# An antibody Fv against a Bacillales glutaredoxin family protein

Target: MKLYTQNVCPKCMLAKMWIQQSGKEVEYINLDEHEELREVLRSKGLSSLPVLEVDGEFITDQNEIQQVFLG

Starting Fv (chains numbered sequentially, heavy marked H: and light L:, target residues unprefixed): VH: EVQLVESGGGLVQPGGSLRLSCAASGFTVSDVIIHWVRQAPGKGLEWVGALYVTGRIDYNSNLKSRFTISRDTSKNTVYLQMNSLRAEDTAVYYCARPNGDTLGYNLGYWGQGTLVTVSS VL: DIQMTQSPSSLSASVGDRVTITCRASESIRFELSWYQQKPGKAPKLLIYNADTLQSGVPSRFSGSGSGTDFTLTISSLQPEDFATYYCKQDVKSPFTFGQGTKVEIK

The predicted pose of the binder on its target:
């Protein structure tokens, strides 16, 4: 799983907390350091952060992200 | 609380120089893209340039030879250095930044602006 | 550079009127459009981003729609505090560009 974030992102901080509580393995990708990936995500019609990628699927709904980690 | 405060505006003669400051609080200026936007009296908004987190700077092509954007992270401040000023540079200058939970480059937070007047 | 064209340049309206402002981009900007309100002597204020997402604290009478090149800002029932100039901005790529503005005046 990958979590796409940026430096200034309160919702990203919440998602990181849920990941820590879950103990699940997640790769963090900071888009402030990867503008090319920011463009890829925007071109897919994604507009908010964080973005969770699970098996090639992109999840942006905050409740859905929480369910992945905390059930 | 996120806040941006511009300063350094004033009266300057044509050909002169002026440095504007954008002081930030509630966030670190090196953590987010900072934009400069200007507005001549009675006119619309014009994007001046932006300083990216990586240090990349993009300018409005008409201004890049005379204007420079920089930052000082120890003072949590972004600067707009304006050289070879002309009467058409007379404007209110704003700094702005995007919302934090978005992928886009919207301007969710603005300072109140600082007036630059270029006149003899 | 992506050019943004607003229509109309100005309009006169009464309190309670439905107001519609359009913005056209010279090429597709997907959903990457924001709307700003500006009152005399004040900084611009973000109303809508990503074409249709309302900024926190903005009244629900404001709405946005559109994608690609054609976008609309709607005020469902104009209030006295809504007399202002409105700008669209493309948020796709540098150089970022604004529309020329639409002044909404009291009739």
């Amino acid at each position: 799983m990958k979590l796409y974030t940026q430096n200034v992102c309160p919702k990203c901080m919440l998602a990181k907390m849920w990941i820590q509580q879950s103990g699940k393995e997640v790769e963090y990708i900071n888009l402030d350091e990867h503008e090319e990936l920011r463009e890829v995500l925007r071109s897919k019609g994604l507009s908010s952060l964080p973005v969770l990628e699970v098996d090639g699927e992109f999840i942006t709904d905050q409740n859905e992200i929480q369910q992945v980690f905390l059930g | 609380e996120v806040q941006l405060v511009e300063s350094g505006g004033g009266l300057v003669q044509p050909g002169g120089s002026l440095r504007l400051s954008c002081a930030a609080s509630g966030f670190t200026v090196s953590d987010v893209i900072i934009h400069w936007v200007r507005q001549a009296p009675g006119k619309g908004l014009e994007w001046v340039g932006a300083l990216y987190v990586t240090g990349r700077i993009d300018y409005n092509s008409n201004l890049k030879s005379r204007f420079t954007i920089s930052r000082d992270t120890s003072k949590n401040t972004v600067y707009l250095q304006m050289n070879s000023l002309r009467a058409e540079d007379t404007a209110v200058y704003y700094c702005a930044r995007p919302n934090g939970d978005t992928l886009g480059y919207n301007l969710g937070y603005w300072g109140q602006g600082t007036l630059v007047t270029v006149s003899s | 550079d992506i050019q943004m064209t607003q229509s109309p340049s100005s309009l006169s309206a009464s309190v309670g009127d439905r107001v519609t402002i359009t913005c056209r981009a010279s090429e597709s900007i997907r959903f990457e459009l924001s709307w700003y309100q500006q009152k005399p002597g004040k900084a611009p204020k973000l109303l809508i981003y990503n074409a249709d997402t309302l900024q926190s604290g903005v009244p629900s009478r404001f709405s946005g729609s559109g994608s690609g090149t054609d976008f609309t800002l709607t005020i469902s029932s104009l209030q006295p505090e809504d007399f202002a100039t409105y700008y669209c901005k493309q948020d796709v790529k540098s150089p970022f560009t604004f529309g020329q503005g639409t002044k909404v005046e009291i009739k």

All structures and binding effects here are model predictions, and experiments might show otherwise.

## L:K93R

The predicted effect of L:K93R is neutral. Neither lysine nor arginine makes steady contact with the target from this CDR-L3 position, and the swap keeps the charge. Nearby, L:Glu32 gains packing against Arg42, while the L:Asp91 backbone loses its hydrogen bond to that residue. The starting design remains the parent, the best design so far, on which the next variant is built.

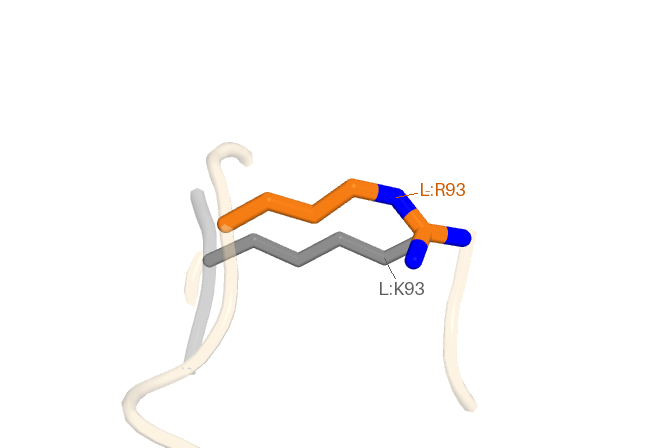
L:K93R, with the old side chain gray and the new one orange; target residues, blue in these close-ups, are too distant to be drawn here. Each close-up shows one of several predicted models, with close polar atoms joined by dashes; a bond that most other predictions lack is treated as absent in the text.

## H:I33K

H:I33K has a positive predicted effect. In CDR-H1, H:Ile33 has no lasting contact with the target, whereas the longer, charged lysine forms a salt bridge with Glu35 on a target helix. That pairing probably outweighs the cost of bringing a positive charge close to Arg38.

The surrounding contacts adjust too. H:Val32 settles against Val8, H:Thr102 hydrogen-bonds to the Ser47 backbone, and H:Tyr105 bonds to Glu39. The backbone bond from H:Leu103 to Arg38 is lost, as is the packing of L:Arg30 against Ser43. This variant becomes the parent.

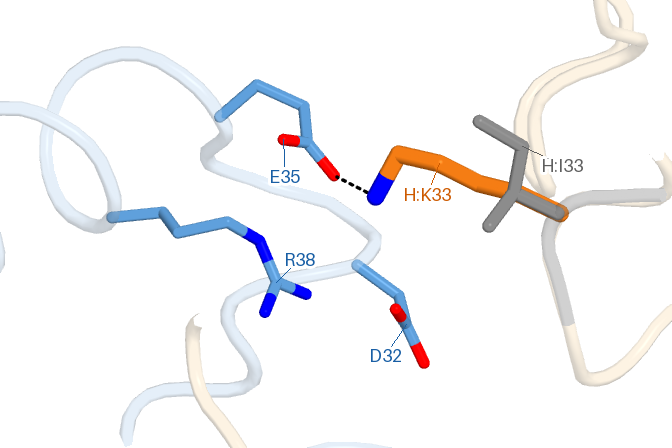
H:I33K beside target residues Asp32, Glu35 and Arg38.

## H:T102K/H:L103F

For H:T102K/H:L103F, the predicted effect is strongly negative. The variant cannot be placed reliably on the target, so only the parent's contacts offer clues.

Both positions lie in CDR-H3. H:Thr102 bonds to Gln6 through its backbone and also to the Ser47 main chain. H:Leu103 nestles among Leu41, Arg42, Leu46, Ser47 and Leu49 and pairs its backbone with that of Ser47. A rigid phenyl ring may fit this largely hydrophobic pocket poorly, and lysine adds length and charge next door. Either swap could be responsible, and neither is kept.

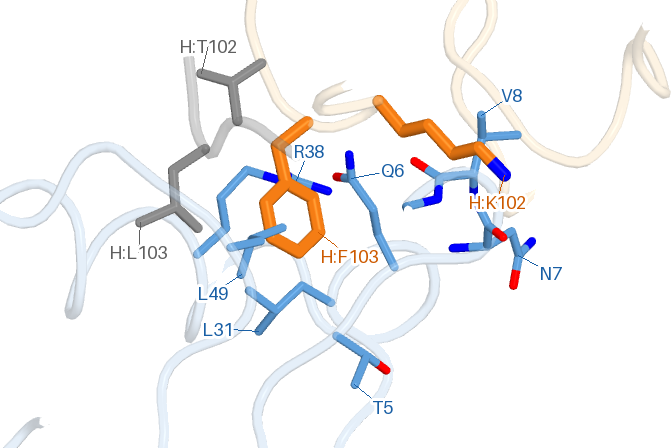
H:T102K/H:L103F laid onto the parent's pose, with target residues including Gln6, Leu31, Arg38 and Leu49.

## H:K33H/L:R30W

Combining H:K33H with L:R30W gives a large negative predicted effect, and no dependable binding pose emerges. Histidine is shorter than lysine and mostly uncharged, so it would be unlikely to maintain the salt bridge to Glu35. In CDR-L1, tryptophan removes the like-charge pairing of L:Arg30 with Arg42 but introduces a bulky ring. The two contributions cannot be separated, and the parent stands.

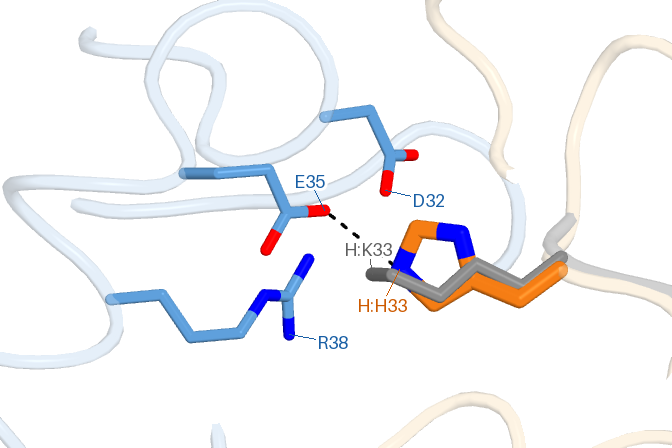
H:K33H with Asp32, Glu35 and Arg38 of the target.

## H:T102V/H:G104K

The predicted effect of H:T102V/H:G104K is also sharply negative, with the binding arrangement left uncertain. Valine resembles threonine in shape but lacks the hydroxyl that can bond to the Ser47 backbone. H:Gly104 only grazes Arg42 and Ser47 in the parent. A lysine there could crowd them, repel Arg42 or disfavor a loop shape that glycine allows. These remain possibilities, and both swaps are dropped.

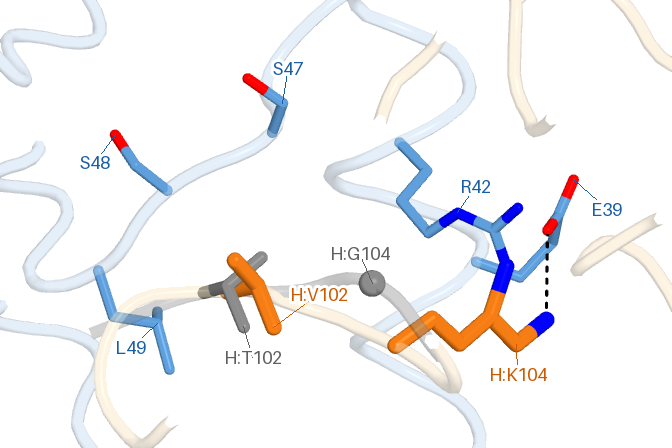
H:T102V/H:G104K near target Glu39, Arg42, Ser47, Ser48 and Leu49.

## L:T53N

L:T53N makes no appreciable predicted difference. This CDR-L2 position has no steady target contact with either residue, so exchanging one small polar side chain for another leaves little to gain or lose. The parent keeps its threonine.

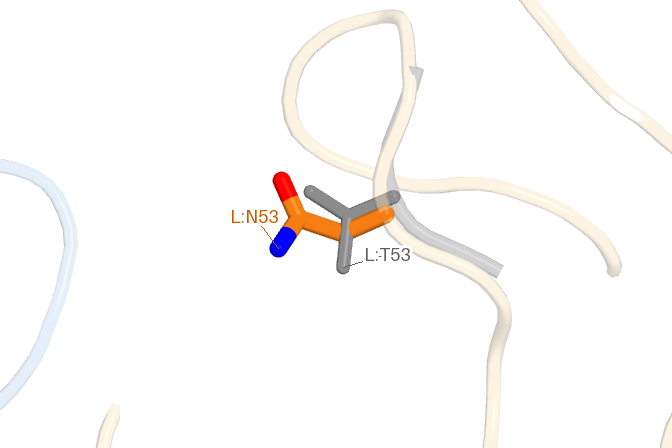
L:T53N, with no target residue near enough to be drawn.

## H:Y52R/L:R30K

With H:Y52R/L:R30K, the predicted effect is negative. In CDR-H2, arginine lies against Glu35 as tyrosine does, but forms no salt bridge despite the opposite charges. L:Lys30 hydrogen-bonds to the Ser43 backbone, replacing the close approach of L:Arg30 to Arg42. Elsewhere, H:Tyr105 gains contact with Arg38, the L:Val92 backbone bonds to Arg42, and H:Lys33 is no longer close to Arg38.

These changes look mostly favorable and do not explain the setback. The parent is retained.

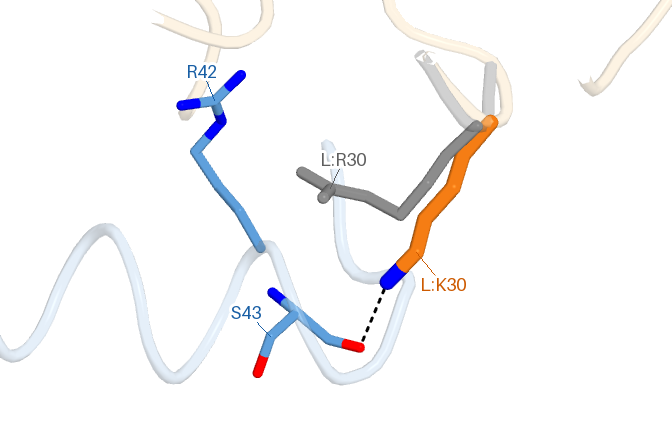
L:R30K next to target Arg42 and Ser43.

## H:S30Q/H:D31I

H:S30Q/H:D31I is strongly negative in its predicted effect. Both CDR-H1 positions face the target loop carrying Asn7. H:Ser30 brushes that residue, while glutamine finds no steady partner. H:Asp31 rests against Asn7 and hydrogen-bonds to it. Isoleucine touches both Asn7 and Val8, but can bond to Asn7 only through its backbone.

H:Lys33 gains a salt bridge with Asp32, yet CDR-H3 loses the contact of H:Asp101 with Cys9 and the bond from H:Thr102 to Ser47. Losing a polar partner for Asn7 and loosening CDR-H3 may together outweigh the gains. Neither swap goes forward.

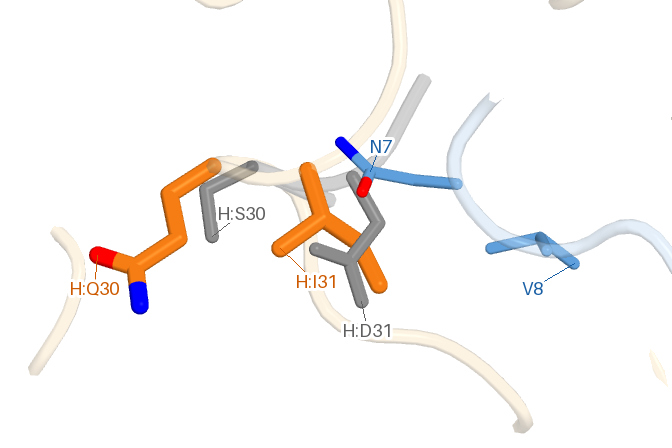
H:S30Q/H:D31I alongside target Asn7 and Val8.

## H:T54K/L:V92L

The pair H:T54K/L:V92L yields a positive predicted effect. In CDR-H2, H:Thr54 only skims Asp32 and Glu33, whereas lysine lies against Glu33, though without a salt bridge. In CDR-L3, L:Val92 has glancing contact with Glu39 and Arg42, and leucine makes a backbone hydrogen bond to Arg42. Since that bond uses the main chain, the new side chain would be helping indirectly, perhaps by positioning the loop.

This variant alone cannot apportion the gain. Both swaps enter the new parent.

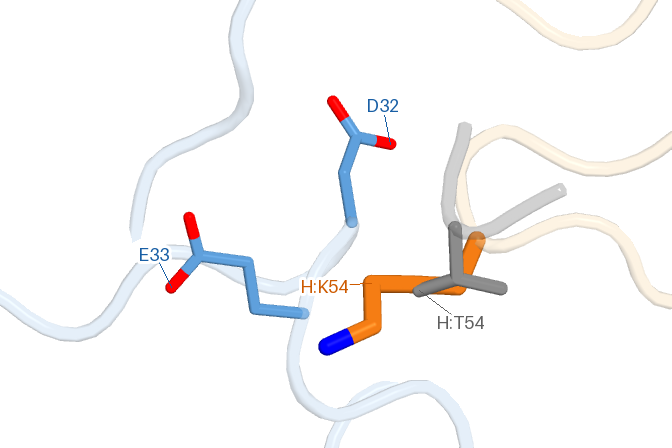
H:T54K with target Asp32 and Glu33.

## H:K54T

Reverting with H:K54T is neutral in its predicted effect. Threonine gives up the packing against Glu33 and returns to light contact with Asp32 and Glu33. The lysine therefore appears dispensable, which points to L:V92L as the likelier source of the preceding gain. With no advantage to the reversion, the parent keeps H:Lys54.

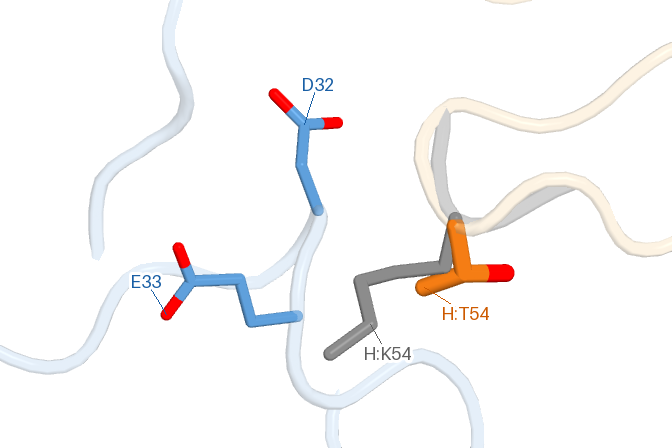
H:K54T with target Asp32 and Glu33.

## H:T102I

On its own, H:T102I has a negative predicted effect. The pose shifts, and isoleucine takes up the contacts that H:Leu103 makes in the parent: packing among Leu41, Arg42, Leu46, Ser47 and Leu49, and backbone pairing with Ser47. Its backbone also bonds to Arg38. H:Leu103 gains contact with Arg38, L:Arg30 forms a salt bridge with Glu39, and L:Glu32 presses against Arg42.

The cost falls on H:Asp101, which loses its packing and hydrogen bond with Lys11 and its backbone pairing with Leu49. A plausible reading is that a second hydrophobic side chain competes for the pocket and pulls CDR-H3 out of register. Threonine stays.

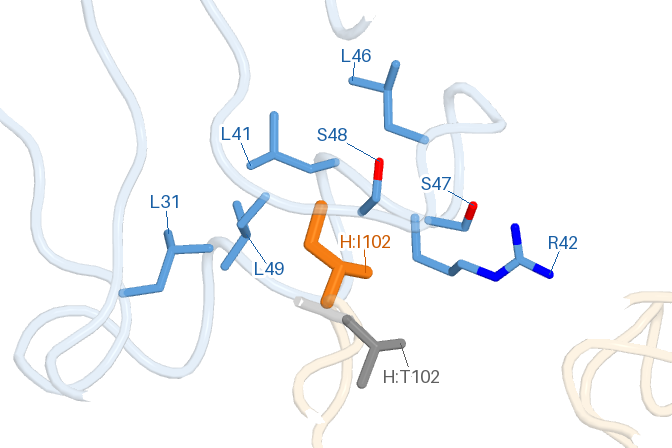
H:T102I with the old binder laid onto the new pose, among target residues including Leu41, Arg42, Leu46, Ser47 and Leu49.

## H:D101V/H:L103D

A large negative predicted effect follows H:D101V/H:L103D, and the model cannot settle on a trustworthy complex. In the parent, H:Asp101 sits against Cys9 and Lys11, bonds to the Lys11 backbone and pairs with the Leu49 main chain. Valine has no side-chain group for hydrogen bonding. Aspartate at H:103, meanwhile, would put a charge in a leucine-lined pocket, where shedding water is costly. Both swaps seem ill matched to their sites, although neither is tested alone. The parent is unchanged.

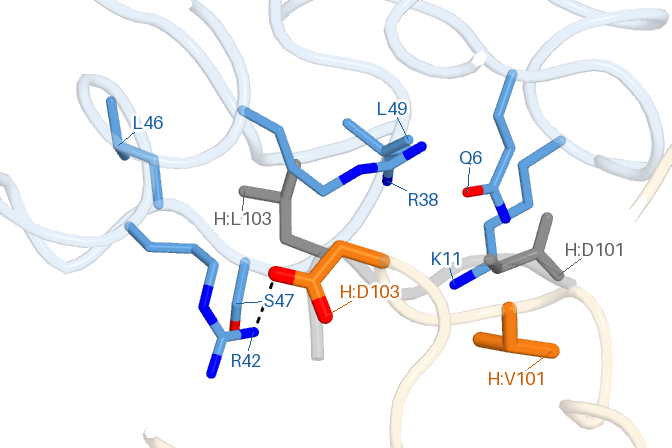
H:D101V/H:L103D with target residues including Lys11, Arg42, Leu46, Ser47 and Leu49.

## H:T102P/H:Y105M

For H:T102P/H:Y105M the predicted effect is heavily negative, again without a reliable pose. Proline removes both the threonine hydroxyl and the backbone NH, and restricts the loop's shape. H:Tyr105 lies against Arg42 and hydrogen-bonds to Glu39 in the parent, while methionine offers neither the flat ring nor the hydroxyl. Either loss could unseat CDR-H3, and the variant is set aside.

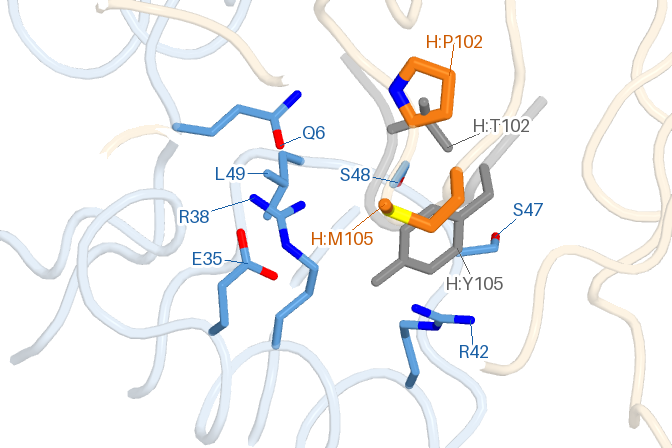
H:T102P/H:Y105M with target residues including Glu35, Arg38, Arg42 and Ser47.

## H:D101N

The predicted effect of H:D101N is negligible. Asparagine preserves the packing against Cys9 and Lys11, the bond to the Lys11 backbone and the main-chain pairing with Leu49. Despite the neighboring target lysine, this position seems to depend on compact shape and hydrogen bonding more than on negative charge. Aspartate remains in the parent.

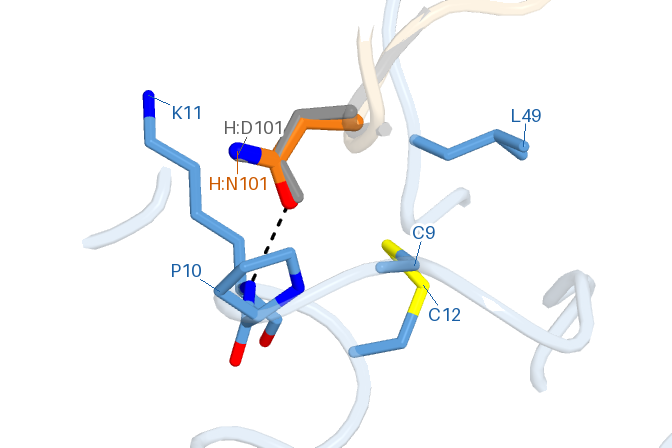
H:D101N beside target Cys9, Pro10, Lys11, Cys12 and Leu49.

## H:G100A/H:N106Q

H:G100A/H:N106Q brings a positive predicted effect. The H:Gly100 backbone bonds to Gln6, whereas alanine loses that bond and only lightly touches Gln6, Val8 and Pro10. At H:106, neither asparagine nor glutamine makes steady target contact.

The gains appear between these CDR-H3 positions, where the H:Thr102 backbone now bonds to Arg38 and the H:Leu103 backbone to Arg42. The swaps may favor a loop shape that better meets the target helix, but neither can be credited individually. Both are carried forward.

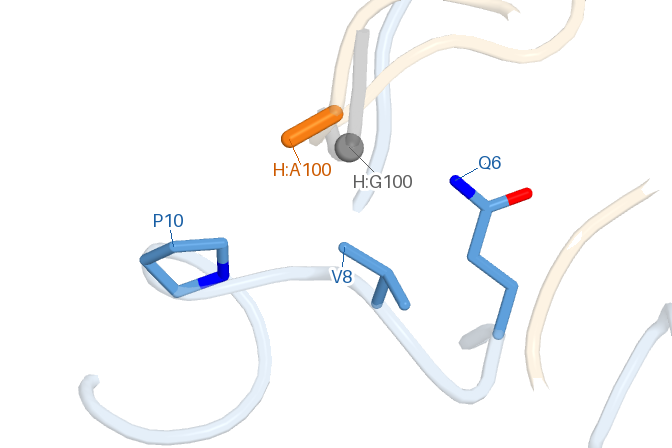
H:G100A near target Gln6, Val8 and Pro10.

## H:K54H/L:R30W

The predicted effect of H:K54H/L:R30W is strongly negative. Histidine loses the lysine's packing against Glu33 and merely skirts Asp32 and Glu35. Tryptophan rests against Ser43, removing the like-charge pairing with Arg42, and L:Asn50 gains a hydrogen bond to Ser47.

These contacts do not account for so large a drop. Suspicion leans toward L:R30W, because H:54 tolerates threonine and the other variant with this tryptophan also fares very poorly. It is never tested alone, however. The parent stands.

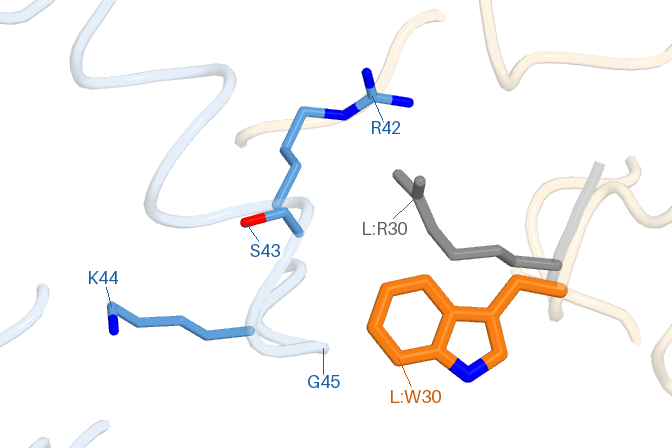
L:R30W with target Arg42, Ser43, Lys44 and Gly45.

## The final design and what the target favors

The best design overall carries H:I33K/H:T54K/H:G100A/H:N106Q/L:V92L. It is predicted to bind far better than the starting Fv, with a confidently modelled interface.

Final sequence: VH: EVQLVESGGGLVQPGGSLRLSCAASGFTVSDVKIHWVRQAPGKGLEWVGALYVKGRIDYNSNLKSRFTISRDTSKNTVYLQMNSLRAEDTAVYYCARPNADTLGYQLGYWGQGTLVTVSS VL: DIQMTQSPSSLSASVGDRVTITCRASESIRFELSWYQQKPGKAPKLLIYNADTLQSGVPSRFSGSGSGTDFTLTISSLQPEDFATYYCKQDLKSPFTFGQGTKVEIK

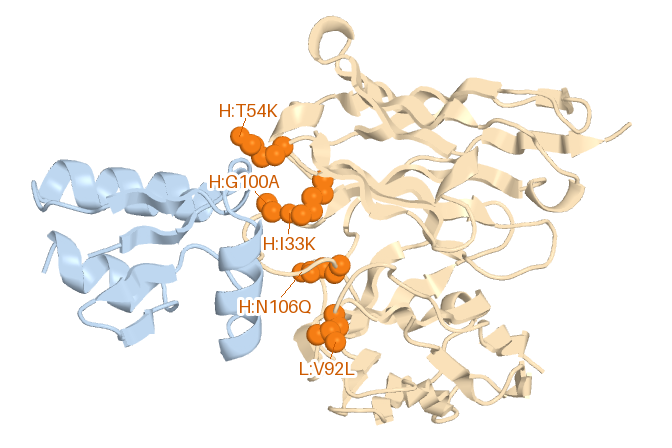
The whole final complex, with the target pale blue, the binder pale orange and the side chains that differ from the start as orange spheres.

The predictions favor a CDR-H3 that holds its register between the Cys9 region and the Ser47 loop. H:101 suits a compact polar residue, either aspartate or asparagine. H:102 favors threonine, as every variant replacing it does worse, although only isoleucine is tested alone. Leucine at H:103 fills the pocket among Leu41, Leu46 and Leu49, and tyrosine at H:105 meets Glu39 and Arg42. Keeping glycine at H:104 is prudent, and H:Ala100 with H:Gln106 is favored as a pair.

Around that core, the clearest single gain is lysine at H:33, which bridges to Asp32 and Glu35 in the final complex. Added positive charge is no general recipe, since H:Lys54 appears optional and the variant with H:Arg52 loses ground. H:Asp31 supplies a polar partner for Asn7. The light chain holds Arg42 through a salt bridge from L:Glu32 and backbone bonds from L:Asp91 and L:Leu92, with leucine apparently preferable to valine.

The predictions argue against a large hydrophobic residue at H:102. On the weaker evidence of paired swaps, they also discourage charged or aromatic side chains at H:103, lysine at H:104, isoleucine at H:31 and tryptophan at L:30. Conservative swaps at L:53 and L:93, which lack steady target contact, offer no predicted benefit.